Researcher: The target is a CRP/FNR family transcriptional regulator from Pleurocapsales, possibly just one domain of it.

Target sequence: MNLLILPTNSKLSTFKAHETIPLKSESLLLIRKGIVKTTAWNPEGKIITLGYWGTGDVIGQTLSQASSDQMKCLTFVEAIYTPLKNWNVLLQPICNYIQQTEELLCILRIEKMSDRLYYALCWLANKFGCQIEEETLIELPLTHQELADLIGSSRVTVTRLINQLEQEKMIARPRYCRFSIISQAN

Starting minibinder: MPKFIVVSDNEDFLDKIYRILRKYFKIIDMDDDKDDDDNEVAELILKSEDDDEIYEVTLILKQ

In silico complex, binder last:
Amino acid sequence: MNLLILPTNSKLSTFKAHETIPLKSESLLLIRKGIVKTTAWNPEGKIITLGYWGTGDVIGQTLSQASSDQMKCLTFVEAIYTPLKNWNVLLQPICNYIQQTEELLCILRIEKMSDRLYYALCWLANKFGCQIEEETLIELPLTHQELADLIGSSRVTVTRLINQLEQEKMIARPRYCRFSIISQAN
Amino acid sequence: MPKFIVVSDNEDFLDKIYRILRKYFKIIDMDDDKDDDDNEVAELILKSEDDDEIYEVTLILKQ
Repeated sequence: MNLLILPTNSKLSTFKAHETIPLKSESLLLIRKGIVKTTAWNPEGKIITLGYWGTGDVIGQTLSQASSDQMKCLTFVEAIYTPLKNWNVLLQPICNYIQQTEELLCILRIEKMSDRLYYALCWLANKFGCQIEEETLIELPLTHQELADLIGSSRVTVTRLINQLEQEKMIARPRYCRFSIISQAN
Repeated sequence: MPKFIVVSDNEDFLDKIYRILRKYFKIIDMDDDKDDDDNEVAELILKSEDDDEIYEVTLILKQ
């Protein structure tokens, strides 16, 4: 990962786990440490997950239609509010934001819900995974409701699909509130 | 069916309990949710390999 050049007049902000990050108009938030989840309300009034963001990512109102309730810290977070006028030094994180959003969109087009869930977990593992033996541990605390919000399903459906994927040896739950992807060898 | 509840604000401790349970029991079902206070609640249905008895264990991580 390449070091990102910081704007000279940016100030460090910190947030506690479970805290909602305040929106600031005409600013982007560069994440230095920790994990943030963004969500939105769909037209039916349901919460859907827009993405998970970690070190080196930028988020903010200008990149998303999320409201202030929709940028929530999953861990302790250190971040820098960067004025929008300085966006050019953040071009690579902005491009990564677009790519991550398109990857999620493609996953959400998968019709079979068990496959959609599996590939959503793989997508999280690709960004937040740590290889441990024959498994990739996703280093996010993930509830079944949060997975439901991510893939557009219900908590009950996700629970059944998780149990199914575990029985099929596609995923595991080696740690409390953590999932791993089991390596599939041919 | 025996029921047990473990409540802690220490995630590492709950992880140790979870791993012990996973080692000595078969987890035949697991569900999780958040309660009204935003605590993480995991409900496990366990089967003992020794006697086929079913246990319910609830792990609660207080926020």

Modeller: Nothing here is measured binding; every structure and outcome is a computed prediction.

Researcher: What does A42D, in the binder's third strand, do?

Modeller: Predicted binding is about the same, so the starting design remains the running best. The alanine only grazes the target's Y176, whereas the aspartate rests against it and forms a hydrogen bond. Elsewhere, binder Y18 stops leaning on target R173. Burying a carboxylate costs it some hydration, which may cancel the benefit of the new bond.

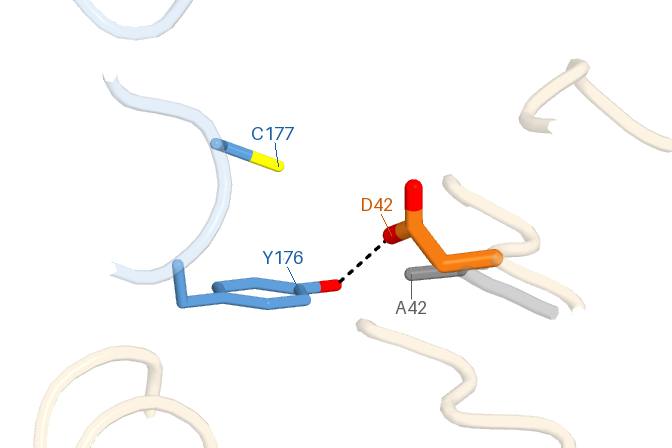
A42D beside target Y176 and C177, with the old side chain in gray, the new one in orange and target residues in blue. Throughout, dashed lines are the polar contacts of just the one model drawn; some don't hold up in repeat predictions, and the text doesn't count them.

Researcher: And D15N, in the first helix?

Modeller: It ranks level with the start and is not kept. The aspartate lies against target R175 and Y176 and hydrogen bonds to the Y176 backbone. Asparagine retains that bond but loses the packing, while several other contacts rearrange. A neutral amide apparently serves about as well as the acid here.

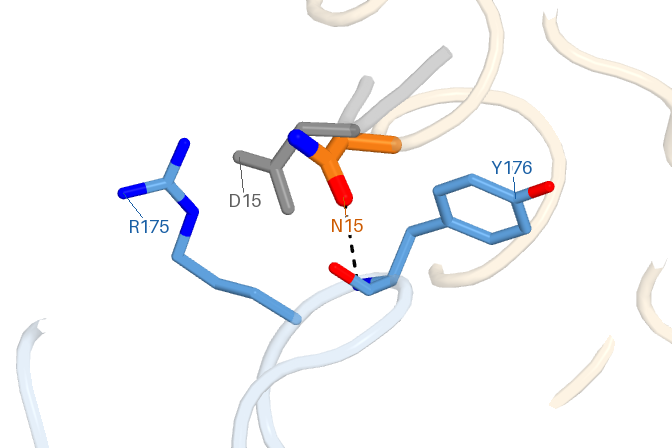
D15N with target R175 and Y176.

Researcher: How about I60E, in the fourth strand?

Modeller: No real change in affinity is expected, and the isoleucine stays. Neither side chain makes lasting contact with the target, which probably explains why even a switch from hydrophobic to charged goes unnoticed.

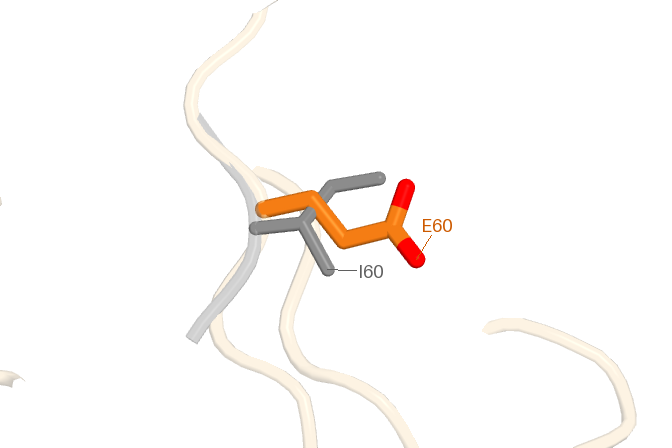
I60E, with no target residue near enough to be drawn.

Researcher: What happens with E11L/L14Y/D15E/D32A?

Modeller: That variant underperforms in silico and is dropped. In the running best, the binder's first-helix residues E11, L14 and D15 all touch target Y176, and E11 forms a salt bridge with target R178. Binder D32, in the second strand, pairs with target R173 and hydrogen bonds to the backbone of target H144. The variant cannot be placed reliably on the target, so there are no new contacts to read, and no single edit can be blamed.

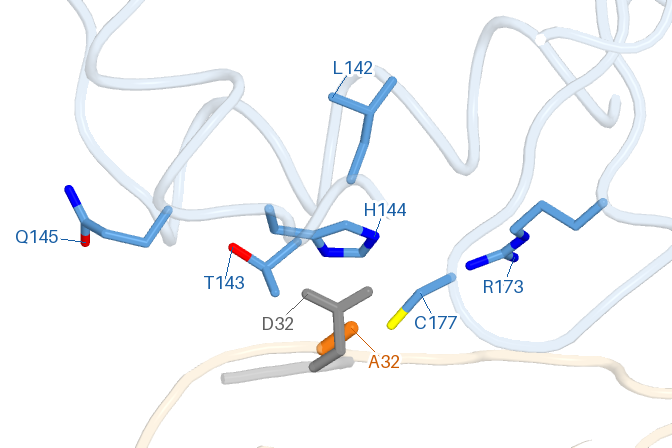
D32A with target L142, T143, H144, Q145, R173 and C177.

Researcher: What about L59W, in the fourth strand?

Modeller: It is predicted to weaken binding, so we keep the leucine. That side chain sits against target Y176, and with tryptophan in its place the binding arrangement becomes uncertain. I infer that the large, rigid indole fits poorly in a space that suits leucine.

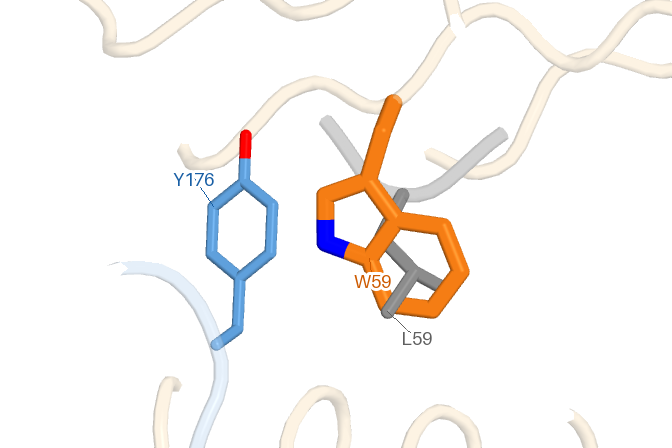
L59W beside target Y176.

Researcher: And D32S?

Modeller: This one ranks better and becomes the running best. Serine gives up the salt bridge to target R173, but still touches target T143 and bonds to the H144 backbone, now with a backbone-to-backbone hydrogen bond as well. Next door, binder D31 gains a hydrogen bond to target H144, and binder D33 reaches target Q145. Removing one charge from a run of aspartates may let this strand settle more closely against the target.

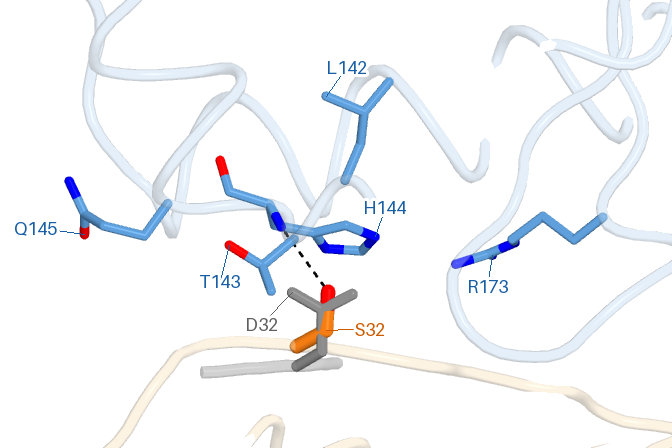
D32S with target L142, T143, H144, Q145 and R173.

Researcher: From there, what does M30Q/Y55F give?

Modeller: The pair is expected to enhance affinity, and both edits carry forward. In the second strand, glutamine lies against target R173 just as methionine does. Position 55, in the fourth strand, makes no persistent target contact with either ring. Binder D15 regains a contact with target Y176 that D32S had cost it, but that hardly explains the gain, and the two edits cannot be separated.

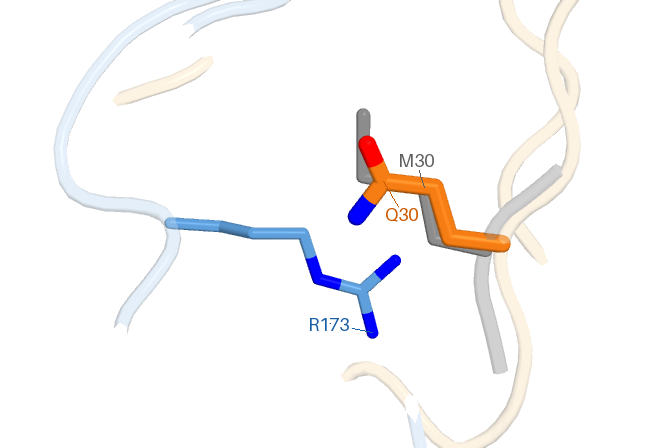
M30Q beside target R173.

Researcher: How does E40L, in the third strand, fare?

Modeller: Predicted binding is stronger, making this the new running best. The glutamate engages target Y176 only through a backbone hydrogen bond. Leucine keeps that bond and also nestles against target Y176 and C177, while binder Y18 and R22 pick up contacts with target P174. An aromatic ring and a cysteine offer a largely nonpolar surface, which plausibly suits leucine better than a carboxylate.

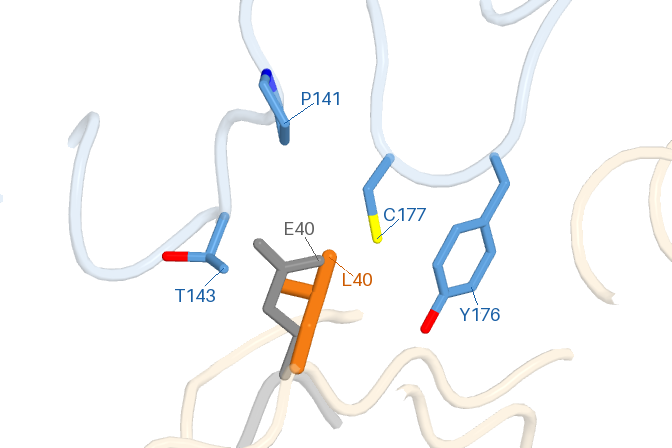
E40L with target P141, T143, Y176 and C177.

Researcher: What of D15A/D29E/S32T/L59Q?

Modeller: It ranks far worse and is set aside, with no dependable placement on the target. Alanine cannot make binder D15's salt bridge to target R175 or its side-chain bond to the Y176 backbone. Glutamine puts a polar group where binder L59 meets target Y176. The other edits lengthen binder D29, which bonds to target N163, and add a branch to binder S32 beside target H144. Any of these could contribute.

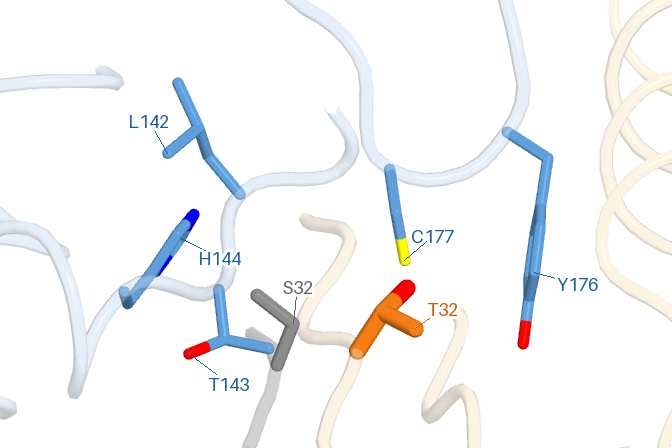
S32T, laid onto the earlier design's pose, with target L142, T143, H144, Y176 and C177.

Researcher: And Y18V/R19G/S32K/L59F?

Modeller: These edits are expected to reduce affinity sharply, so none is kept. Binder Y18, in the first helix, lies along the target loop from R173 to Y176 and hydrogen bonds to the R173 backbone; valine has neither the reach nor the hydroxyl. Glycine at 19 may loosen that helix, lysine at 32 brings positive charge near target R173, and phenylalanine at 59 adds bulk beside target Y176. These are only candidate causes, since the prediction settles on no trustworthy complex.

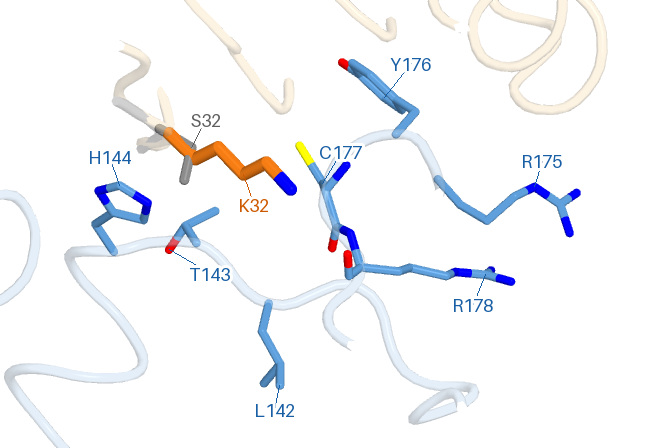
S32K, laid onto the earlier design's pose, with target L142, T143, H144, R175, Y176, C177 and R178.

Researcher: What does L61K, in the fourth strand, do?

Modeller: Predicted binding is essentially unchanged, and the running best stands. Lysine touches target Y176 as leucine does and adds a backbone hydrogen bond to it, while binder Y18 loses contact with target P174. Lysine's long hydrocarbon stem can probably stand in for leucine against the ring.

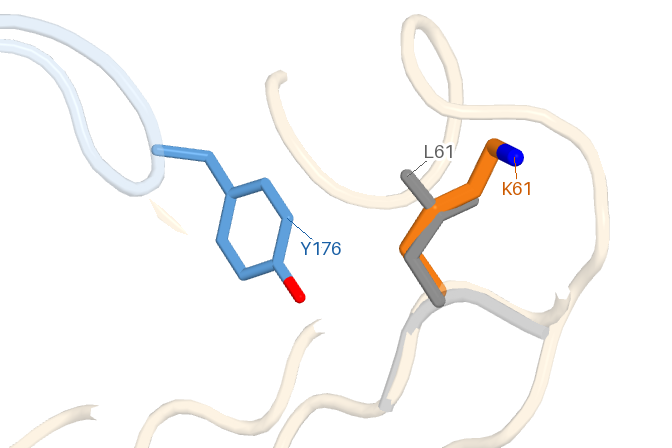
L61K beside target Y176.

Researcher: How about D15S/K34Y?

Modeller: The variant ranks worse and is not carried forward. Serine still bonds to the target's Y176 backbone but forfeits the salt bridge to R175. In the second strand, tyrosine trades binder K34's salt bridge with target E146 for packing against target H18 and T143. Binder Y18 and R22 also lose their hydrogen bonds to the target's R173 backbone. New salt bridges, from binder D12 to target R175 and binder R22 to target E166, seemingly fail to compensate, though which edit matters more is unresolved.

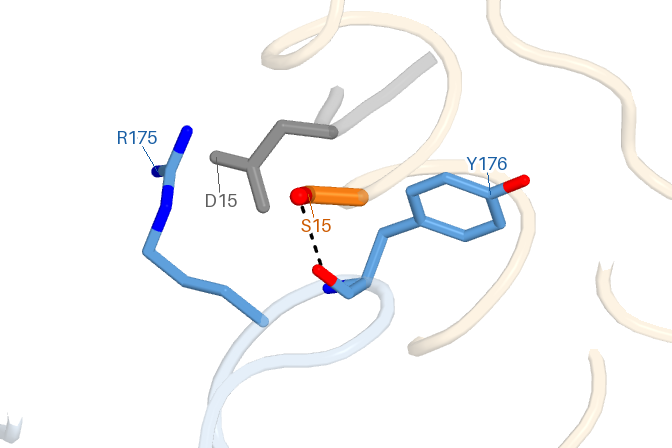
D15S with target R175 and Y176.

Researcher: And I27V, in the second strand?

Modeller: It performs about equally in silico and is not adopted. Neither residue holds a contact with the target. Elsewhere, binder R22 shifts from the target's R173 backbone and P174 toward E166, and binder D38 gains a hydrogen bond to target H18, with no evident net effect.

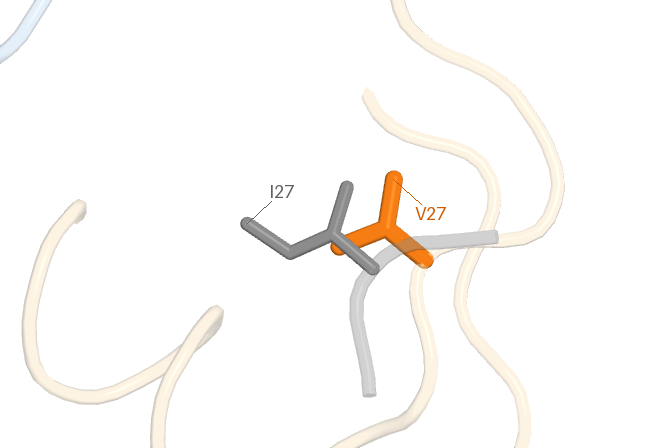
I27V, with no target residue close enough to be drawn.

Researcher: What happens with Y18I/D31L/K34Y/L61I?

Modeller: Predicted binding is much weaker, and the variant is discarded. Its position on the target is too uncertain to interpret, but we know what it removes: binder Y18's ring and hydroxyl, binder D31's salt bridge to target R155 and hydrogen bonds to H144 and T159, and binder K34's pairing with target E146. It also reshapes binder L61 beside target Y176. Losing so many polar partners is a plausible cause, though no edit is isolated.

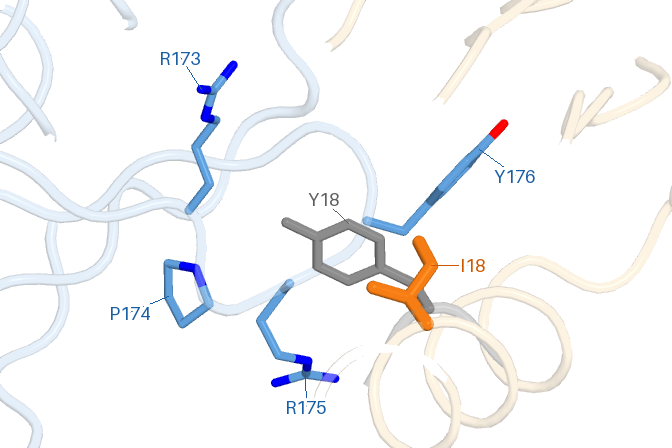
Y18I, laid onto the earlier design's pose, with target R173, P174, R175 and Y176.

Researcher: What about R19K/D29S/D33E/D38F?

Modeller: That combination underperforms badly in silico, so the running best holds. Lysine at 19 keeps a positive charge near target R175 without arginine's packing. Serine at 29 only brushes target N163, losing the hydrogen bond. Glutamate at 33 preserves the salt bridge to target R155 but no longer touches Q145. In the third strand, phenylalanine at 38 rests against target H18 and K72 in place of a salt bridge to K72. The lost polar bonds may matter, but the blame cannot be divided.

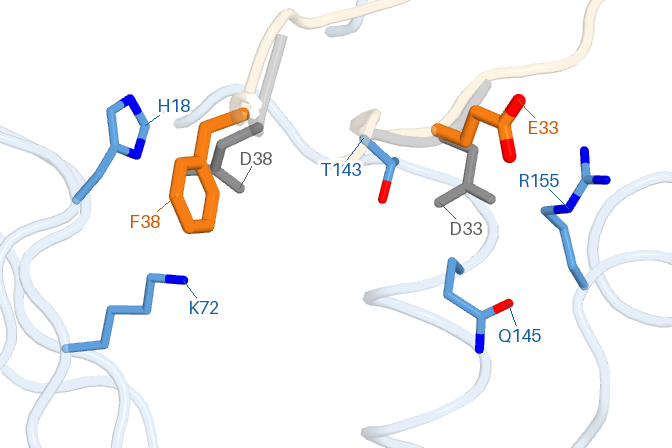
D33E and D38F with target H18, K72, T143, Q145 and R155.

Researcher: And I27V/S32Y/L61K/Q63N?

Modeller: It is predicted to strengthen binding and takes over as the running best, with all four edits. Tyrosine at 32 keeps the backbone-to-backbone bond with target H144 and spreads its ring against target H144, R173, C177 and F179, a broader surface than serine can cover. Asparagine at the binder's C-terminus adds a hydrogen bond to target H18, which glutamine only touches. Valine at 27 stays clear of the target, and lysine at 61 again meets target Y176. Those two are neutral on their own, which points toward S32Y or Q63N without isolating either. The gain comes despite the loss of binder D15's salt bridge to target R175 and binder D31's bond to target T159.

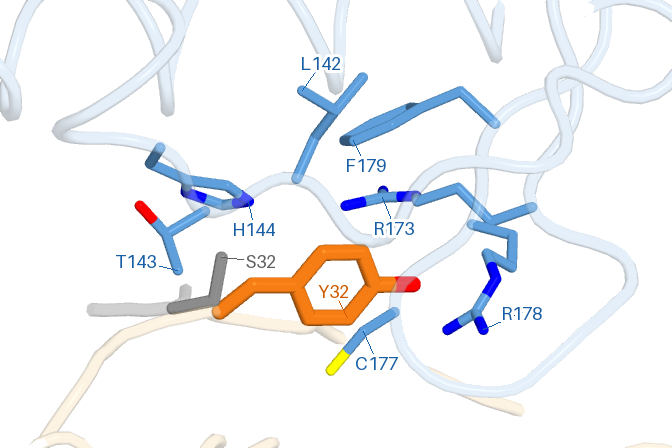
S32Y with target L142, T143, H144, R173, C177, R178 and F179.

Researcher: How does L14E/N63F fare?

Modeller: It ranks far worse and is left behind, yielding no credible bound arrangement. Glutamate puts a charge where binder L14 offers a nonpolar face to target Y176, and phenylalanine cannot make binder N63's side-chain hydrogen bond to target H18. Either or both could be responsible.

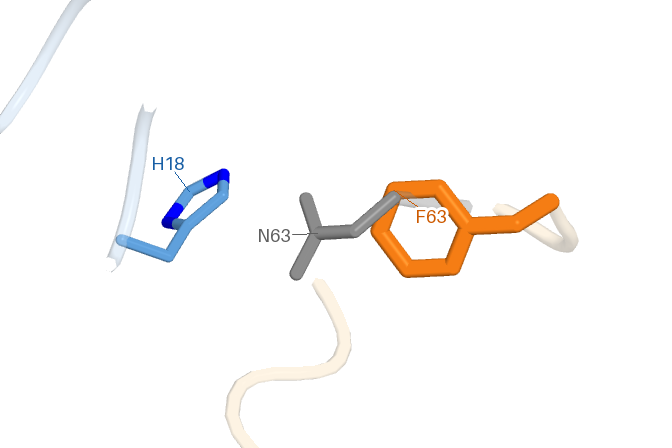
N63F, laid onto the earlier design's pose, with target H18.

Researcher: Which design is best overall?

Modeller: The one carrying I27V/M30Q/D32Y/E40L/Y55F/L61K/Q63N relative to the start. Its predicted binding is far stronger than the starting design's, and its interface is modelled with confidence.

Final sequence: MPKFIVVSDNEDFLDKIYRILRKYFKVIDQDYDKDDDDNLVAELILKSEDDDEIFEVTLIKKN

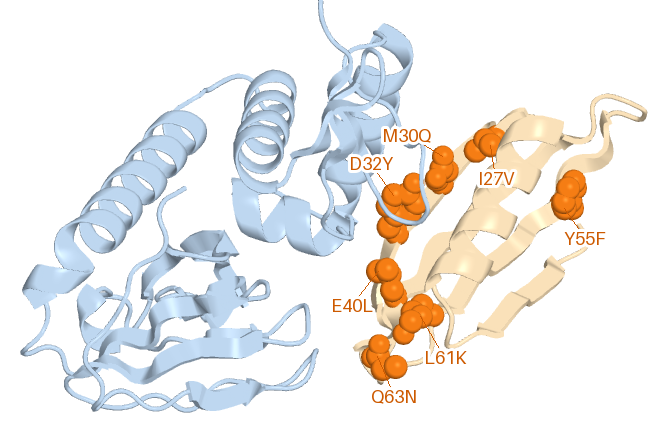
The whole final complex, with the target in pale blue, the binder in pale orange and side chains that differ from the start as orange spheres.

Researcher: So what does this target want from a binder?

Modeller: The predictions favor surrounding target Y176 with moderately sized nonpolar side chains, such as binder L14, L40 and L59, backed by backbone hydrogen bonds from positions 40, 59 and 61. Position 61 accepts leucine or lysine. Along the same target loop, the best design keeps a tyrosine at binder 18 and a hydrogen-bonding side chain at 15, where asparagine also appears to serve.

Binder position 32 pairs its backbone with target H144 and needs no acid: serine ranks above aspartate, and the best design has a tyrosine reaching target C177 and F179. Around these contacts, the predictions favor matched polar partners: binder D31 and D33 for target R155, E11 for target R178, K34 for target E146, D38 for target K72, D29 for target N163 and N63 for target H18. Support for these comes from the modelled contacts and from combined edits, so their individual worth is uncertain.

The clearest thing to avoid is tryptophan at binder 59. With less certainty, the predictions also disfavor a charge at 14, a small aliphatic residue at 18, and hydrophobic replacements for the salt-bridging residues at 31, 34 and 38.